Editing a minibinder against a bacterial phosphate propanoyltransferase

The starting design is an 86-residue minibinder that rests its second and fourth helices and its C-terminal tail against a bacterial phosphate propanoyltransferase. All structures and binding effects here are computed, not measured.

Target: MKKIKAEISARHVHLSQQDAEKLFGKNFKFKKIKDLSQPGEFAAQESVEIVNKDRRLNIRIVGPVRSATQVELAMTDCYFLRVFPEIRVSGDIANTPGITIKGPKGSIKIKQGVIVPQRHLHISEVDAKKWKIKNKQKLKVRIKGKRALTFDDVVARVSKNYSTAIHLDTDEANAAGLLKCGTVDLEI

Starting design: MSLEEVARAVFREEFGNGASVSDDSVDLRLLNRFYDYLEANSSRYSLADKKAAYLLLARLFGARDPDSFMARHFRNHAEVVDDPRF

Predicted structure:
């Protein structure tokens, strides 16, 4: 058992440069609320809406821009929006559903990129070597307390650029009674 | 200057004499001005100060158009300003 940091990721979108410009205008630069735990990532002040028919939901933007737009939803968000994507690792968006995204300058309809994110462990190469964890290895994470549980299928993502932490969505954190970022037990 | 006073000033300057004009460029200028100010001055203001300013902007936009993207934008920001998950 190793104690590691757990972070809760509410629904959010990563935008391509092209899509960001359609939503906010050419040469728009997002203003940062805060840096996120992974180096170089930040939560933006600006946000957009995702829309399906008469259902709309505000969604946080995580910058910087990426090569492709990706919307990450908790299952509860999916039920509200009536969109039922597969569980995917970030970046694995082929054959996923699209959605309408609305910003202050306009709307776009992405053809793919809506996922429920696979719960995962970001882990540095130093910690991965030390704990003998391989990239894409499936791990178990135990959370203690009044709603104690063990999550299976926590997928390790190894990179020299990662700060070691587990990432859970809001549904997963609520199920485990984890109301804010905290410390959890990695089974190794 | 309170963050509400800043928000009110930016709103008045971008919308002029209160005449209603549906113009995406005005909304973008307001976002840029307010968020540039907030980014540069965030440490001067509490979460409660930010919430009050967001609620004010939501009311000002809502009074012009209750179905406004901007009214919903600032209302949502007010609702989540103190939620560490957002």
């Amino acid at each position: 058992m190793k104690k590691i940091k757990a972070e809760i990721s509410a629904r959010h979108v990563h935008l391509s440069q092209q899509d960001a410009e359609k939503l906010f205008g050419k040469n728009f630069k997002f203003k940062k609320i805060k840096d996120l735990s992974q180096p170089g990532e930040f939560a933006a002040q600006e946000s957009v809406e995702i829309v399906n028919k008469d259902r709309r939901l505000n969604i946080r933007i995580v910058g910087p821009v990426r090569s492709a737009t990706q919307v990450e939803l908790a299952m509860t968000d999916c039920y509200f929006l009536r969109v039922f994507p597969e569980i995917r690792v970030s970046g694995d968006i082929a054959n996923t559903p699209g959605i309408t995204i609305k910003g202050p300058k306009g709307s776009i309809k992405i053809k793919q990129g809506v996922i429920v994110p696979q719960r995962h462990l970001h882990i540095s190469e130093v910690d991965a070597k030390k704990w003998k964890i391989k990239n894409k290895q499936k791990l178990k994470v135990r959370i203690k307390g009044k709603r104690a549980l063990t999550f299976d299928d926590v997928v390790a993502r190894v990179s020299k650029n990662y700060s070691t932490a587990i990432h859970l969505d809001t549904d997963e954190a609520n199920a485990a009674g984890l109301l804010k970022c905290g410390t959890v037990d990695l089974e190794i | 200057m309170s963050l509400e006073e800043v928000a009110r000033a930016v709103f008045r300057e971008e919308f002029g004499n209160g005449a209603s004009v549906s113009d995406d460029s005005v909304d973008l200028r307001l976002l840029n001005r307010f968020y540039d100010y907030l980014e540069a001055n965030s440490s001067r203001y509490s979460l409660a100060d930010k919430k009050a300013a967001y609620l004010l902007l939501a009311r000002l936009f809502g009074a012009r158009d209750p179905d406004s993207f901007m009214a919903r934008h600032f209302r949502n920001h007010a609702e989540v300003v103190d939620d560490p998950r957002f």

Helix 2 lies along the target's Lys31, Pro104 and Lys105. Helix 4 covers the target's stretch from Gln45 to Glu49, and the tail reaches its Ile8 and Ala10. Every edit is to the binder, starting from the best design so far.

Trial 1. What does Leu31 to Ile do in helix 2?

Result: Predicted affinity is lower. Leucine grazes the target's Pro104, while isoleucine makes no steady contact. The binder's Tyr35 also loses target Glu46, and its Phe69 loses target Lys102. Branching nearer the backbone may fit less well. Leu31 stays.

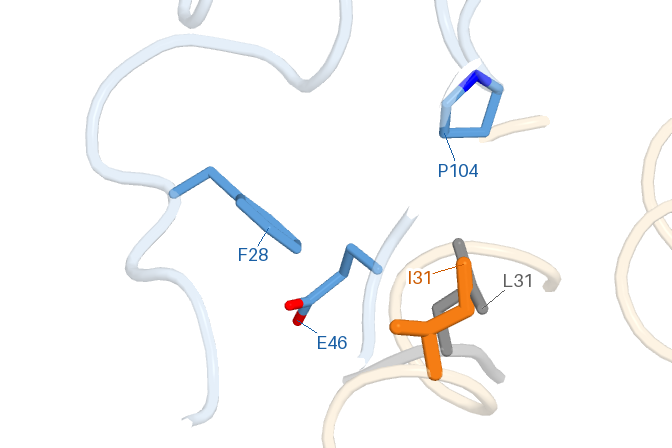
Leu31 to Ile near target Phe28, Glu46 and Pro104, with the old side chain gray, the new one orange and target residues blue. Dashes in these pictures mark polar contacts in a single prediction; the text goes by what most predictions agree on, which may be fewer bonds.

Trial 2. How does His73 to Asn fare in helix 4?

Result: Computed binding goes down sharply, and the binder can no longer be placed reliably. Histidine lies against the target's Glu46 and Ser47 and hydrogen-bonds to the serine. Asparagine probably lacks the reach and ring surface to do both. His73 stays.

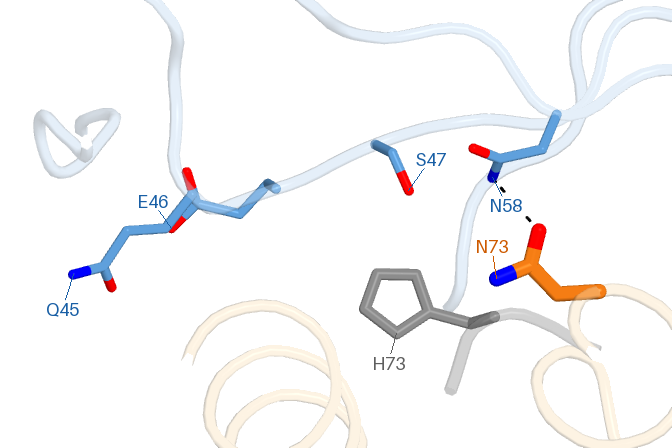
His73 to Asn beside target Gln45, Glu46, Ser47 and Asn58.

Trial 3. What follows from Leu60 to Ile in helix 3?

Result: Predicted affinity increases, and the edit is kept. Neither side chain touches the target steadily, but the binder's Tyr54 gains a hydrogen bond to target Gln45. The effect is presumably indirect, perhaps through helix packing.

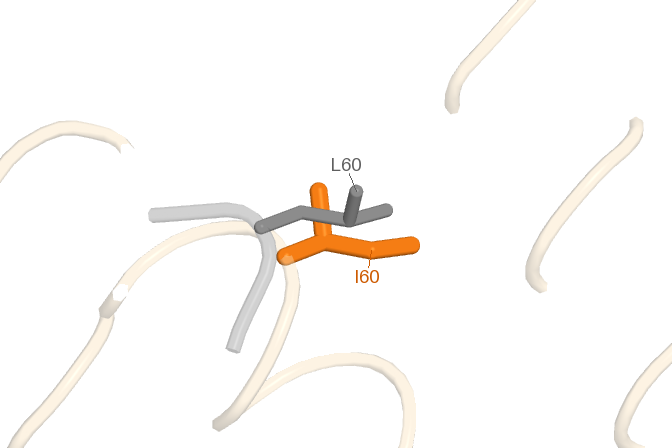
Leu60 to Ile, with no target residue close enough to draw.

Trial 4. What about Asp24 to Ser in helix 2?

Result: Predicted affinity is much lower, and the binding arrangement becomes uncertain. Aspartate only brushes the target's Pro104 and Lys105. Its charge may complement the lysine, but such light contacts do not explain so large a loss. Asp24 stays.

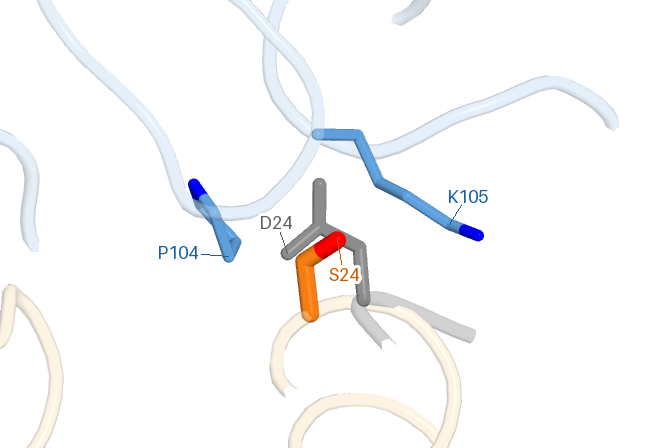
Asp24 to Ser near target Pro104 and Lys105.

Trial 5. What happens with Arg72 to Thr in helix 4?

Result: Computed binding goes down steeply, leaving no dependable model of the complex. Arginine forms a salt bridge with the target's Glu49 and leans on its Arg56. Short, neutral threonine cannot make that bridge, which seems to outweigh any relief from repulsion by target Arg56 and Lys102. Arg72 stays.

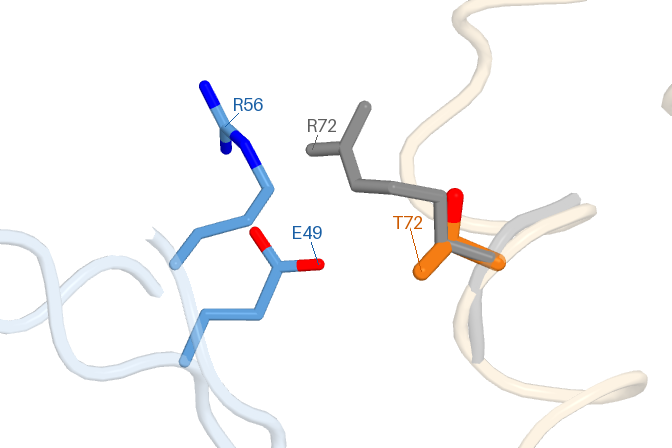
Arg72 to Thr, overlaid on the earlier pose, with target Glu49 and Arg56.

Trial 6. How do Leu28 to Val in helix 2 and His77 to Lys in helix 4 fare together?

Result: Predicted affinity is higher, and both edits are carried forward. Valine keeps the target's Pro104 and Lys105 and trades its Phe24 for its Phe28, remaining on a largely nonpolar patch. Lysine keeps histidine's hydrogen bond to the backbone of target Gln45 and also bonds to that side chain.

Elsewhere, the binder's Asp24 settles against target Lys105 and its Arg85 reaches target Thr170, while its Glu39 stops resting on target Lys31 and its Tyr54 loses the Gln45 bond. Neither edit can be credited alone.

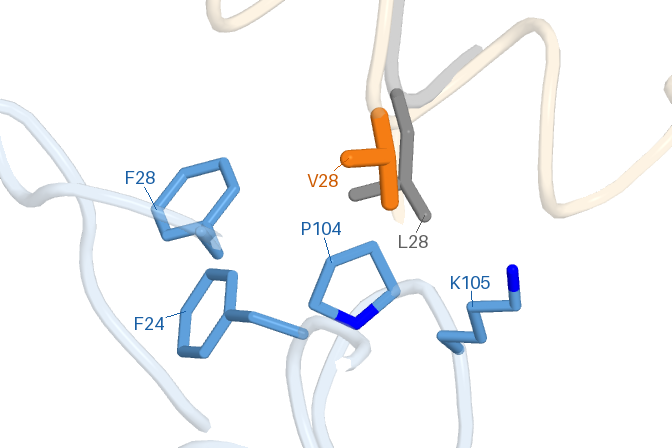
Leu28 to Val among target Phe24, Phe28, Pro104 and Lys105.

Trial 7. What comes of Lys77 to Glu in helix 4 with Arg85 to Met in the tail?

Result: Predicted affinity decreases greatly, and the binder's position is unresolved. Glutamate cannot donate lysine's hydrogen bonds to target Gln45. Methionine removes the charge and polar tip from a side chain lying against target Ile8 and Thr170. Either edit could be responsible, and both are dropped.

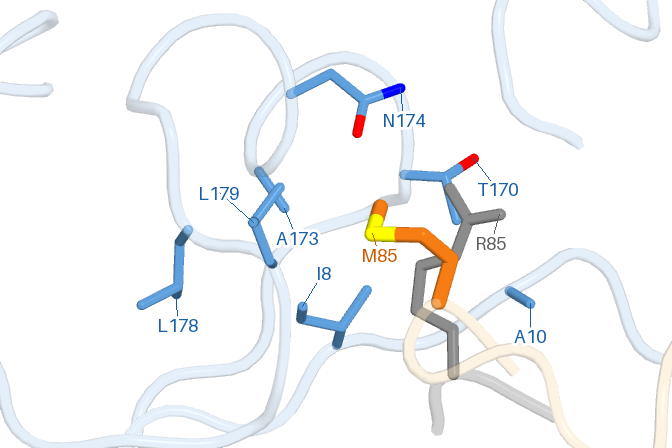
Arg85 to Met, overlaid on the earlier pose, with target Ile8, Ala10, Thr170 and Asn174.

Trial 8. What does Asp67 to Tyr do in the loop before helix 4?

Result: Computed binding goes down heavily, with no trustworthy placement on the target. Aspartate has no steady target contact, so the contacts offer no explanation. It may stabilize the start of the helix, as aspartates often do. Asp67 stays.

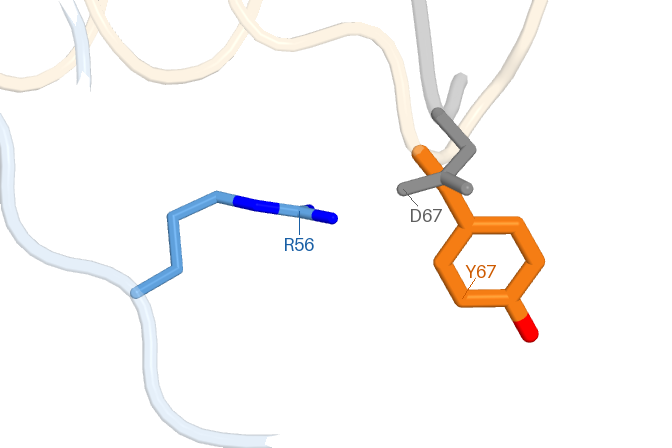
Asp67 to Tyr, overlaid on the earlier pose, with target Arg56.

Trial 9. What is the effect of Leu38 to His in helix 2 with Pro84 to Gly in the tail?

Result: Predicted affinity is far lower. Histidine hydrogen-bonds to target Gln45, which leucine only skims. Proline rests on target Lys180, whereas glycine merely grazes it and Cys181. The binder's Arg85 leaves target Thr170 to bond with the backbone of Leu178 and Leu179, and its Phe86 moves from target Ala10 to Ile8. A looser tail or a disturbed helix may outweigh the new bonds. Neither edit is kept.

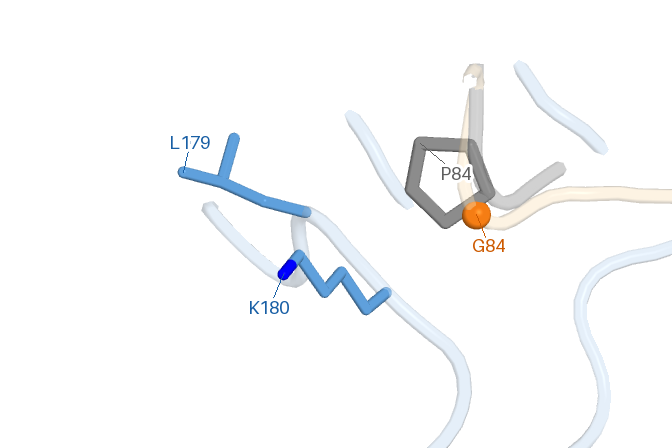
Pro84 to Gly near target Leu179 and Lys180.

Trial 10. And what of Pro84 to Asp alone?

Result: Computed binding goes up, and the edit is kept. In place of proline's contact with target Lys180, aspartate's backbone hydrogen-bonds to target Lys34 and Arg60. The binder's Arg85 gains a backbone-to-backbone bond with target Ala10, and its Phe86 reaches target Thr170. Aspartate is less floppy than glycine and may suit these positive surroundings, though no salt bridge appears.

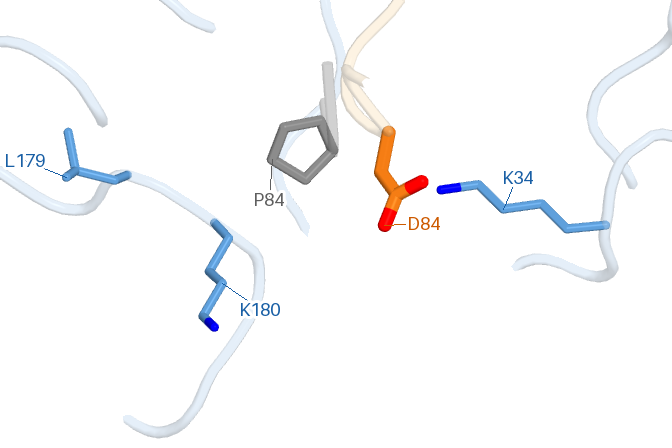
Pro84 to Asp near target Lys34, Leu179 and Lys180.

Trial 11. How does Val28 to Arg fare in helix 2?

Result: Predicted affinity decreases. Arginine keeps valine's contact with target Phe28 but loses Pro104 and Lys105. The binder's Asn32 also loses its bond to target Lys31, and its Phe86 leaves target Thr170. A long, positive side chain probably suits this nonpolar, lysine-edged patch poorly. Val28 stays.

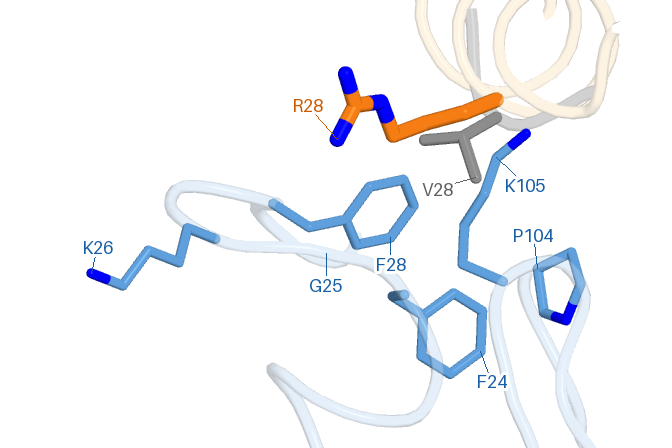
Val28 to Arg near target Phe24, Phe28, Pro104 and Lys105.

Trial 12. What does Leu31 to Glu do in helix 2?

Result: Computed binding goes down markedly. Leucine now sits against target Pro104, whereas glutamate turns to target Gln45. The binder's Val28 loses target Pro104 and Lys105, and its Asn32 loses target Phe28. Replacing a nonpolar contact with a charge appears to unseat this part of the helix. Leu31 stays.

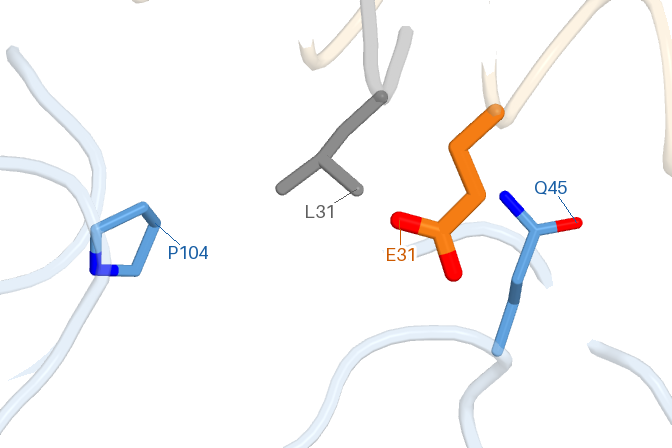
Leu31 to Glu near target Gln45 and Pro104.

Trial 13. What follows from Arg85 to Lys in the tail?

Result: Predicted affinity is much lower. Arginine touches target Ile8 and Thr170, hydrogen-bonds to Asn174 and pairs backbones with Ala10. Lysine retains only Ile8, and its backbone bonds to target Arg60, which the binder's Asp84 loses.

The rearranged tail gains a salt bridge from binder Asp83 to target Arg60, and binder Phe86 finds target Ile8 and Leu36. However, binder Leu31 loses target Pro104, and binder Asn32 loses its bond to target Lys31. Charge alone seems insufficient without arginine's broad, hydrogen-bonding tip. Arg85 stays.

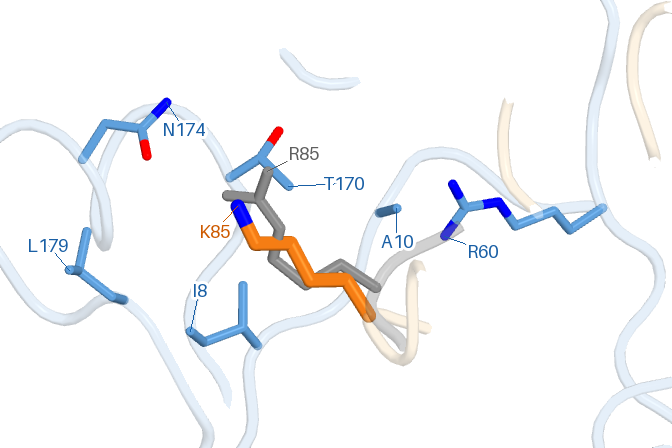
Arg85 to Lys among target Ile8, Ala10, Arg60, Thr170 and Asn174.

Trial 14. How do the tail edits Arg85 to His and Phe86 to Gln fare together?

Result: Predicted affinity decreases sharply, and no reliable complex emerges. Histidine probably cannot span arginine's contacts, and glutamine removes the ring lying against target Ala10 and Thr170. Their effects cannot be separated, and both are dropped.

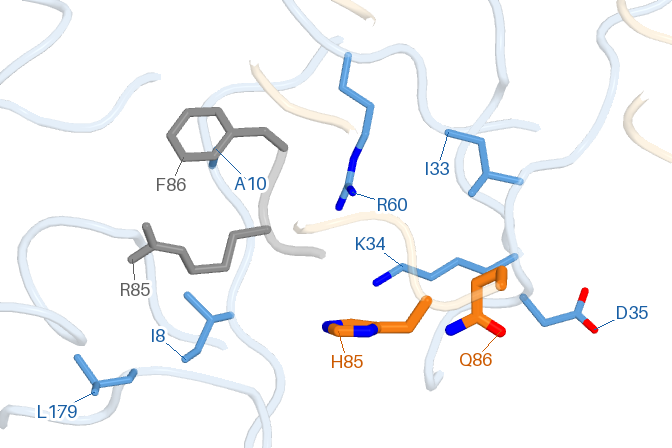
Arg85 to His and Phe86 to Gln, overlaid on the earlier pose, near target Ile8, Ala10, Lys34 and Arg60.

Trial 15. What happens with Leu31 to Tyr in helix 2?

Result: Computed binding goes down. Tyrosine meets target Glu46 instead of Pro104, and the binder's Asn32 loses target Phe28 and its bond to Lys31. Isoleucine, glutamate and tyrosine all give up Pro104, suggesting that leucine's shape fits best. Leu31 stays.

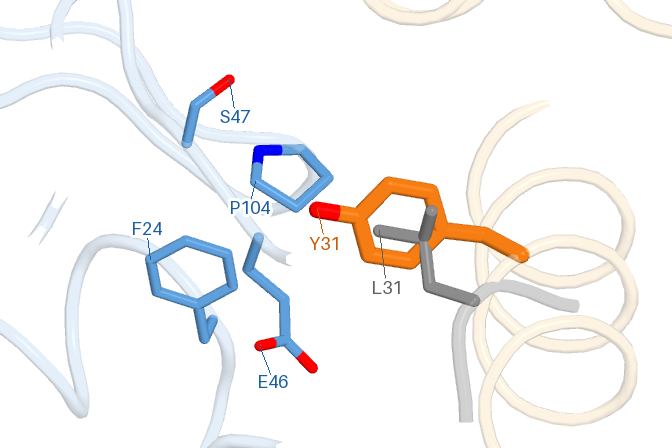
Leu31 to Tyr near target Phe24, Glu46, Ser47 and Pro104.

The best design overall comes from trial 10 and carries Leu28 to Val, Leu60 to Ile, His77 to Lys and Pro84 to Asp. Its predicted affinity is far higher than the starting design's, and its interface is modelled with confidence.

Final design: MSLEEVARAVFREEFGNGASVSDDSVDVRLLNRFYDYLEANSSRYSLADKKAAYLLLARIFGARDPDSFMARHFRNKAEVVDDDRF

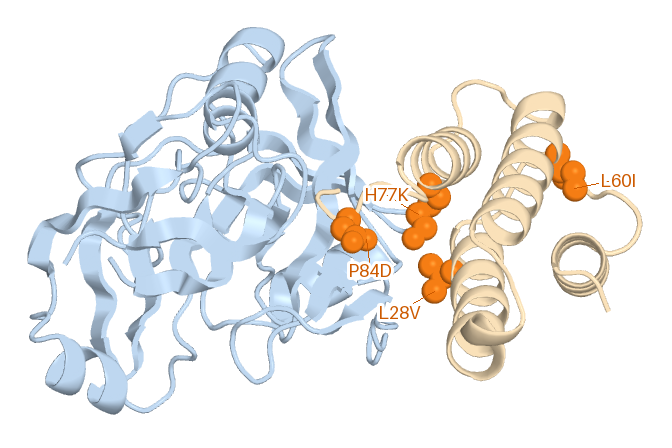
The final complex, with the target pale blue, the binder pale orange and side chains that differ from the start as orange spheres.

On helix 2, the predictions favor nonpolar Val28 and Leu31 against the target's Pro104, with Asp24 near its Lys105. The binder's Asn32, Tyr35 and Asp36, never edited, surround target Lys31.

On helix 4, they favor Arg72 for target Glu49, the His73 ring for target Ser47, and a hydrogen-bond donor such as Lys77 for target Gln45. The binder's Phe69 and Asn76, also untested, meet target Pro104 and Asn58 respectively. In the tail, they favor Asp84 and specifically Arg85, with Phe86 alongside covering target Ala10 and Thr170. Away from the interface, they prefer Ile60 and Asp67.

The predictions argue against arginine at binder position 28, charge or bulk at 31, and smaller substitutes at 24, 72 and 73. They also warn that a similar side chain, or a new hydrogen bond, can cost contacts elsewhere.